# Side-chain swaps in a minibinder against a YlxR domain-containing protein

Target sequence: MPERTCAGCRKKGEKEEFIRFVIFENKPFPDIKGTLPGRGFNVCPRKDCIKKFVKKKFKGKISHESIIEETLNQLKNYLLSLLSVAHKSRITIVGQDNIKKTKPEKGTLFISKGLSRKTAENLEKYGTTVIKGILSNEEIGNALKKEAEIGTVFVKPIGIGKKIEIIGKKLKSLLK

Starting binder sequence: GKYLISKKEQRRLIKKAKKELKRKLKKKDVSPEDIESFQNILAFHLRSLWGEGKAPPELLPKMIVELVIEHYENNPPQ

In silico complex, binder last:
């Protein structure tokens, strides 16, 4: 398996540890799904690595802040699309009552920014990857194609749930 | 830059440009997933160029659609 190197900090690692950026019209663009053709660079999912990469390679043509924001938006949107697939595949546990009853230990837990601080804190122990403060009740509900508002959903770490965990970790790392 | 464009007009022009790009890429048998990715590049670069304000805003959508198509053609799938 070919090793990849971060264009920001030069860390070496597996392809899945990085966010790929493609070059279009001499500007970088995040390629979260890995589907875009052309020349690419691999960058750690951290703001400081993206900043180094953008400043070093693309001086003044685009702000590193705009690239970080676009990357965050793409990660969020991809997670929502994957969440929809996970629900259709029946690997989700929807709602706080069901999560508390099942007491899942490994997987990805989504906590909407609409839940109270106390409720969110009580749920955070369920899951190895917790995504909070990013998705609204409405966004989660729409992804599940159900009620307009869903406060929390858990995804088992199987099938597409493995990819959700990988993408979720990148999102958490980039938000720090 | 001396050229300005409202966010409402940006959204309108992006929607129109995305539709045209999709039409052209479908004729080249590009998958729906890949089309969506190219539409995201289109939207991002339009917003960046409109933010610079160096060209008449209404001329950019056609230009960027053609550049995305050219990029695809110059980098065919393996």

The target is a YlxR domain-containing protein from Desulfurobacteriaceae, or possibly one domain of it. The site centres on strands carrying Phe24, Lys27 and Phe29. One flank is a loop with Lys33, Thr35, Leu36 and Pro37, and the other comprises Ile62 and a helix bearing Ser66, Ile67 and Glu70. The 78-residue binder lays its second helix across this surface, while its third helix gathers around target Phe24.

Every structure and outcome here comes from computation rather than laboratory measurement. Each variant is made from, and compared with, the current lead, initially the starting binder.

## p.His71Tyr

The swap p.His71Tyr is expected to reduce affinity sharply. His71, in the binder's third helix, rests against target Phe24 and hydrogen-bonds to the backbone of target Pro37. With tyrosine, the binder cannot be placed reliably. The larger ring may not fit where histidine makes that bond.

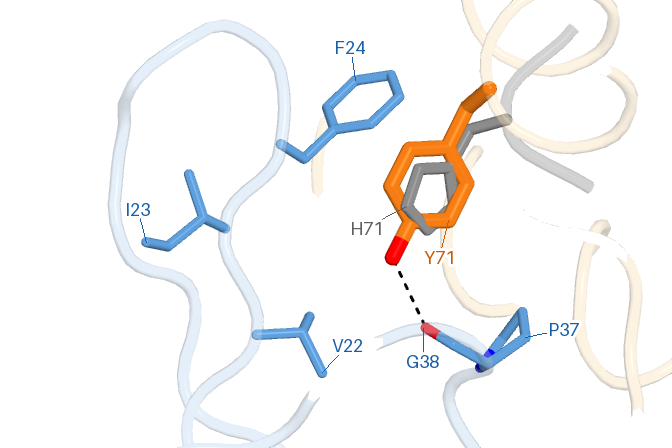
The p.His71Tyr swap, with the old side chain gray, the new one orange, and target residues including Phe24 and Pro37 blue. Throughout, dashed lines are the polar contacts of just the one model drawn; only those that persist from model to model count as bonds in the text.

## p.Phe44Tyr

Predicted affinity is lower with p.Phe44Tyr. From the second helix, binder Phe44 contacts target Phe29, Ile62, Ile67 and Glu70. The variant has no dependable binding geometry, but one plausible cost is burying a hydroxyl among mostly nonpolar neighbours.

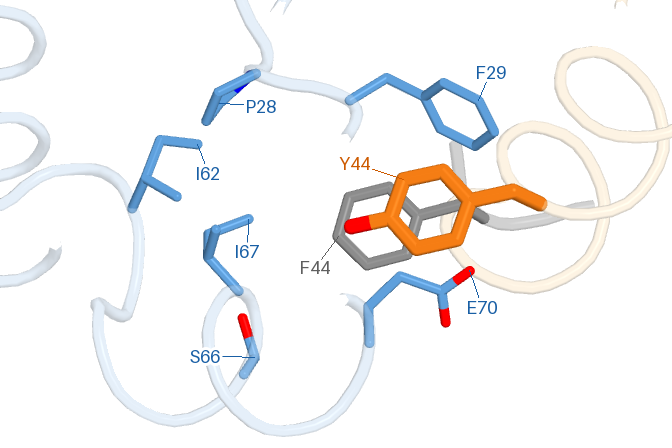
Binder p.Phe44Tyr beside target Phe29, Ile62, Ile67 and Glu70.

## p.His71Gln

The p.His71Gln variant is expected to be a much weaker binder. Its placement is uncertain, so the fate of the contacts with target Phe24 and Pro37 is unknown. Glutamine can hydrogen-bond but has no ring, which suggests that histidine's compact, flat shape matters alongside its polarity.

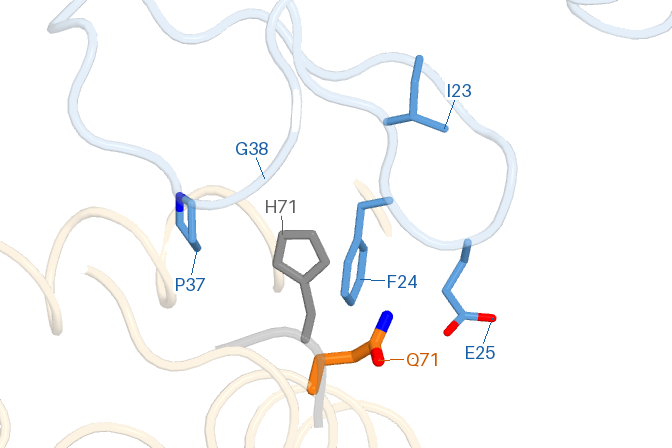
Binder p.His71Gln near target Phe24, Pro37 and Gly38.

## p.Asn40Val

The swap p.Asn40Val is predicted to diminish binding. Binder Asn40, in the second helix, lies against target Phe29, and no reliable complex emerges with valine. A nonpolar group might seem to suit that ring, so the contacts do not explain the result.

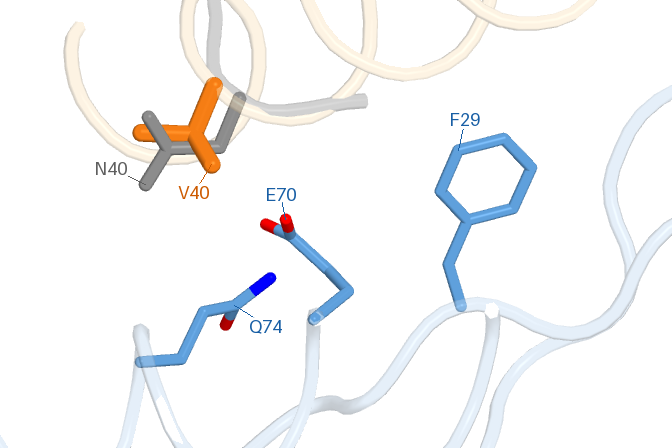
Binder p.Asn40Val with target Phe29, Glu70 and Gln74.

## p.Ser48Ile

Predicted affinity is much higher with p.Ser48Ile, and this variant becomes the current lead. In the binder's second helix, Ser48 hydrogen-bonds to target Lys27, whereas isoleucine lies against both Lys27 and Ile62. Covering the lysine's hydrocarbon stem and a nonpolar neighbour is probably worth more than the polar link.

Elsewhere, binder His45 gains a hydrogen bond to the backbone of target Phe24. Binder Glu33 loses touch with target Thr35, and binder Glu52 loses its salt bridge to target Lys27.

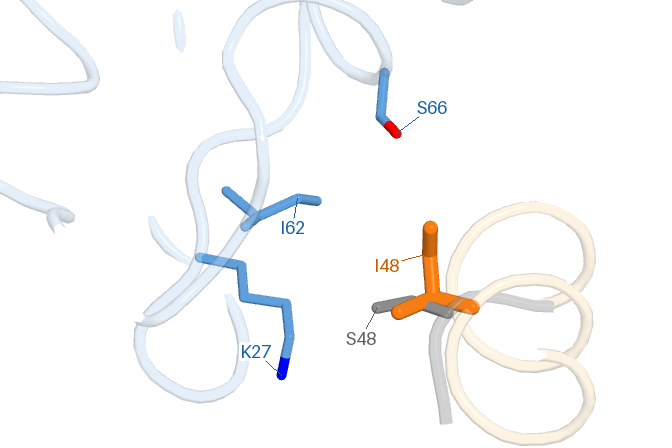
Binder p.Ser48Ile beside target Lys27, Ile62 and Ser66.

## p.His45Glu

The swap p.His45Glu is predicted to diminish binding greatly. Binder His45, also in the second helix, touches target Phe24 and Lys27 and hydrogen-bonds to the Phe24 backbone. Glutamate touches target Phe24 and Phe29 and forms a salt bridge with Lys27, but the backbone bond disappears, as does the hydrogen bond from binder Ser37 to target Thr35. The new ion pair apparently cannot repay these losses and the cost of placing a charge beside aromatic rings.

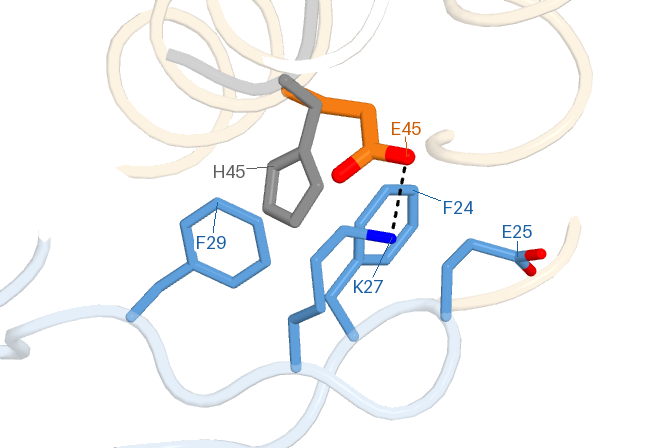
Binder p.His45Glu among target Phe24, Lys27 and Phe29.

## p.Ile41Leu

The p.Ile41Leu variant is expected to be a much stronger binder and takes over as the current lead. Both side chains reach from the second helix to target Phe24 and Phe29, and the only added contact is between binder Asp34 and target Thr35. That hardly explains so large an effect. Leucine may fit the two rings better, and it generally favors helices more than isoleucine does.

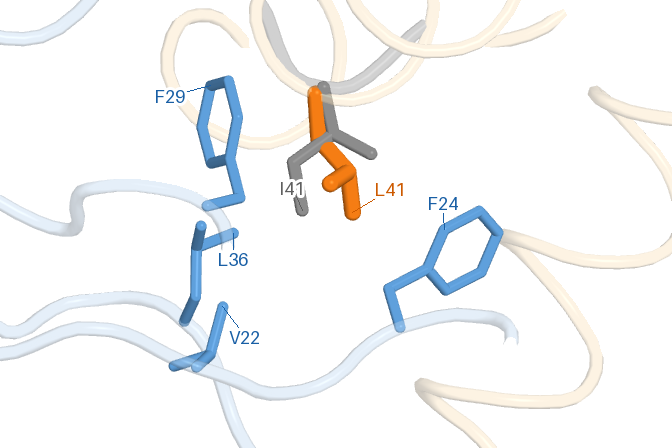
Binder p.Ile41Leu with target Val22, Phe24, Phe29 and Leu36.

## p.Glu36Gln

With p.Glu36Gln, predicted affinity is far lower. Glu36, in the binder's second helix, forms a salt bridge with target Lys33, while the similarly sized but neutral glutamine finds no lasting partner. The binder also shifts, and its Phe44 and Ile48 both lose contact with target Ile62. The charge pair may therefore hold the whole helix in register.

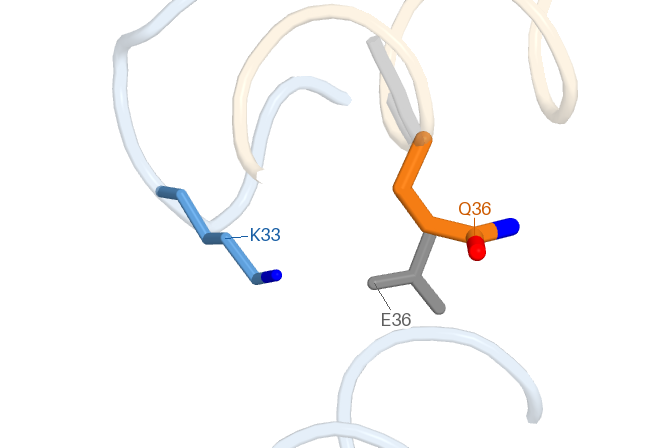
Binder p.Glu36Gln and target Lys33.

## p.His45Tyr

The swap p.His45Tyr leaves predicted affinity essentially unchanged and is not carried forward. In the current lead, binder His45 touches only target Phe24, whereas tyrosine also reaches Glu25 and Lys27. The position seems to accept another neutral ring far more readily than glutamate, without profiting from the wider contact.

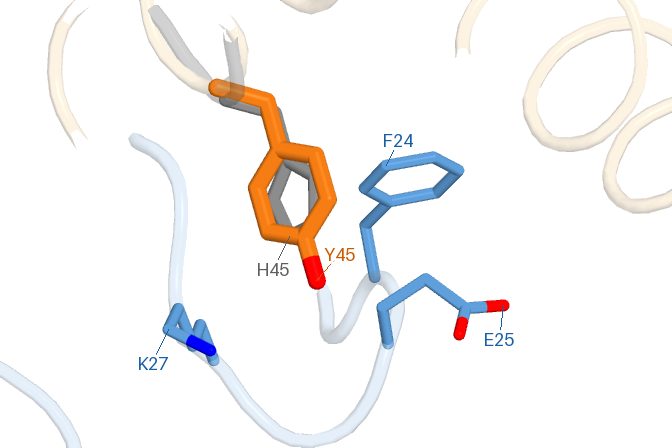
Binder p.His45Tyr near target Phe24, Glu25 and Lys27.

## p.Phe38Ile

The swap p.Phe38Ile is expected to reduce affinity. Phe38, in the binder's second helix, covers Leu36 and Pro37 of the target loop. Isoleucine only grazes Leu36, and binder Asp34 loses its contact with target Thr35. The shorter side chain probably lacks the reach this loop requires.

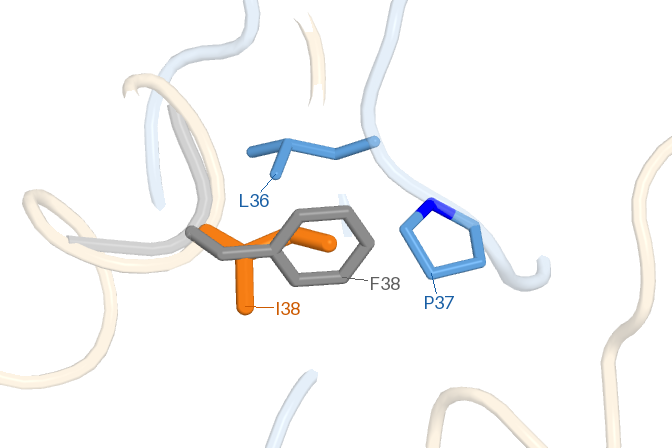
Binder p.Phe38Ile beside target Leu36 and Pro37.

## p.Phe44His

A weaker binder is expected from p.Phe44His. Histidine keeps the contacts with target Phe29 and Glu70 and adds a hydrogen bond to Glu70, but it gives up target Ile62 and Ile67. Binder Ile48 also parts from Ile62. Together with the tyrosine variant, this suggests that the pocket prefers a wholly nonpolar ring.

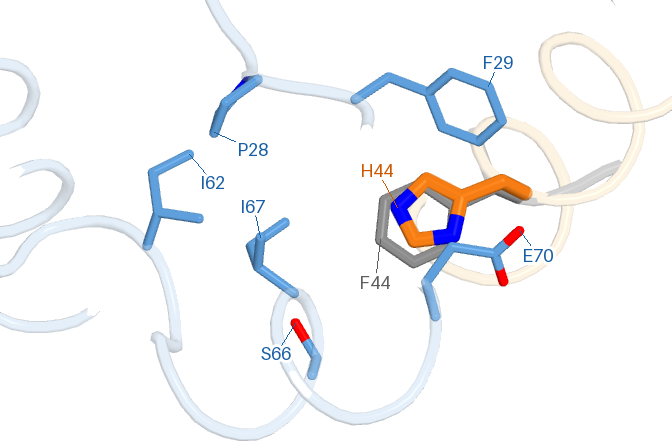
Binder p.Phe44His among target Phe29, Ile62, Ile67 and Glu70.

## p.Leu41Gln

Predicted affinity is much lower with p.Leu41Gln. Binder Leu41 sits against target Phe24 and Phe29, and with glutamine no trustworthy arrangement is found. An amide here would probably shed water without gaining good hydrogen-bond partners.

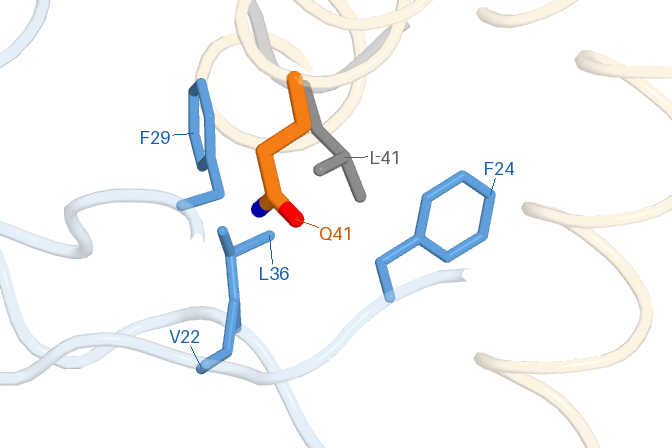
The p.Leu41Gln variant laid onto the current lead's pose, near target Phe24 and Phe29.

## p.His71Tyr alongside Leu41 and Ile48

Made in the lead that carries Leu41 and Ile48, p.His71Tyr is again predicted to diminish binding severely. Binder His71 still meets target Phe24 and bonds to the Pro37 backbone, and tyrosine again leaves the binder's position unresolved. The gains in the second helix do not appear to loosen this requirement in the third.

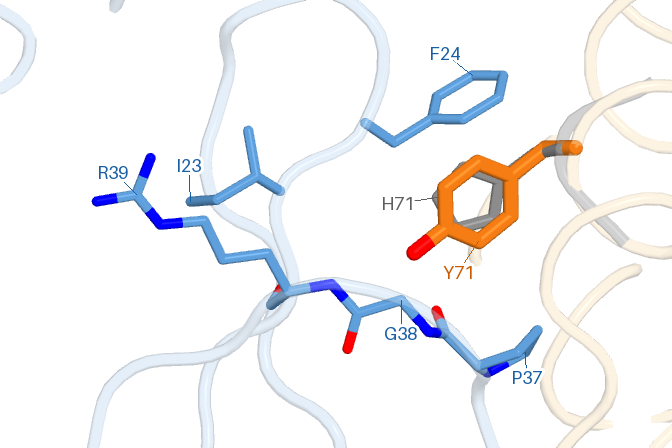
The p.His71Tyr variant overlaid on the current lead's pose, with target Phe24, Pro37 and Gly38.

## p.Leu41Lys

The swap p.Leu41Lys is expected to reduce affinity steeply. Leucine's contacts with target Phe24 and Phe29 give way to a complex that cannot be modelled with confidence. Burying a charge is probably costly, and the result agrees with the glutamine variant in pointing to a nonpolar position.

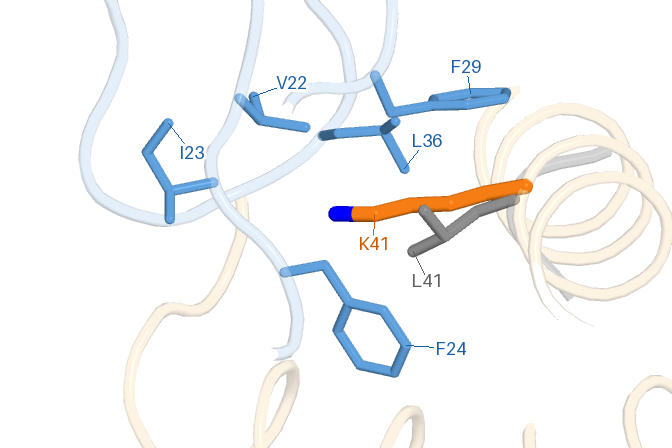
The p.Leu41Lys variant superimposed on the current lead's pose, near target Phe24, Phe29 and Leu36.

## p.Asp34Leu

The swap p.Asp34Leu is predicted to boost binding and is kept. Asp34, in the binder's second helix, touches only target Thr35, while leucine reaches Leu36 as well. Binder Glu33 regains target Thr35, and binder Ile64 now meets target Phe24. Replacing a charge with a hydrocarbon plausibly extends the nonpolar interface along the loop.

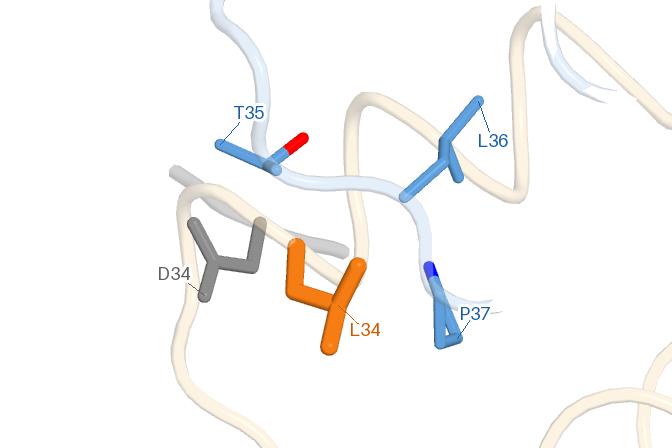
Binder p.Asp34Leu beside target Thr35, Leu36 and Pro37.

## p.Asp34Leu, p.Ile41Leu and p.Ser48Ile together

The best variant in the series carries these three swaps. Its predicted affinity is far higher than that of the starting binder, and its interface is modelled with confidence.

Final binder sequence: GKYLISKKEQRRLIKKAKKELKRKLKKKDVSPELIESFQNLLAFHLRILWGEGKAPPELLPKMIVELVIEHYENNPPQ

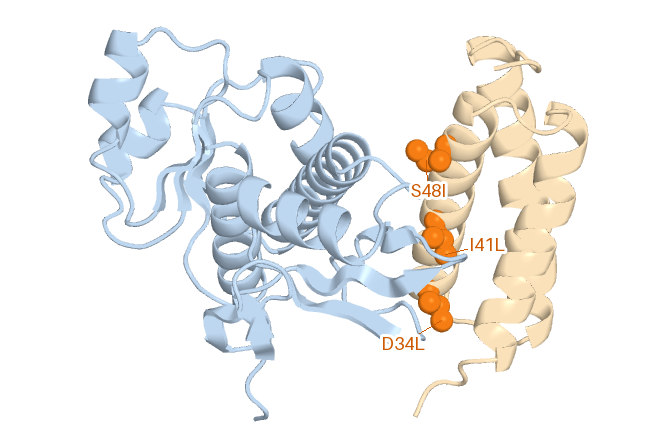
The whole final complex, with the target pale blue, the binder pale orange, and side chains that differ from the start as orange spheres.

## What this target wants from a binder

The predictions favor a nonpolar face along the binder's second helix. Leu34 and Phe38 cover the target loop around Leu36, Leu41 meets target Phe24 and Phe29, and Phe44 and Ile48 engage the patch around target Ile62. Shape appears to count too, since isoleucine does worse than leucine at position 41 and worse than phenylalanine at 38.

They also favor two polar anchors on the binder: a negative charge at 36 for target Lys33, and histidine at 71 for the backbone of target Pro37. Binder position 45 accepts either histidine or tyrosine.

The binder swaps to avoid, by these predictions, are polar or charged side chains at 41, polar rings at 44, glutamate at 45, valine at 40, glutamine at 36, and tyrosine or glutamine at 71. A new hydrogen bond or salt bridge is unlikely to help when it costs existing contacts or puts polarity into the nonpolar centre of the site.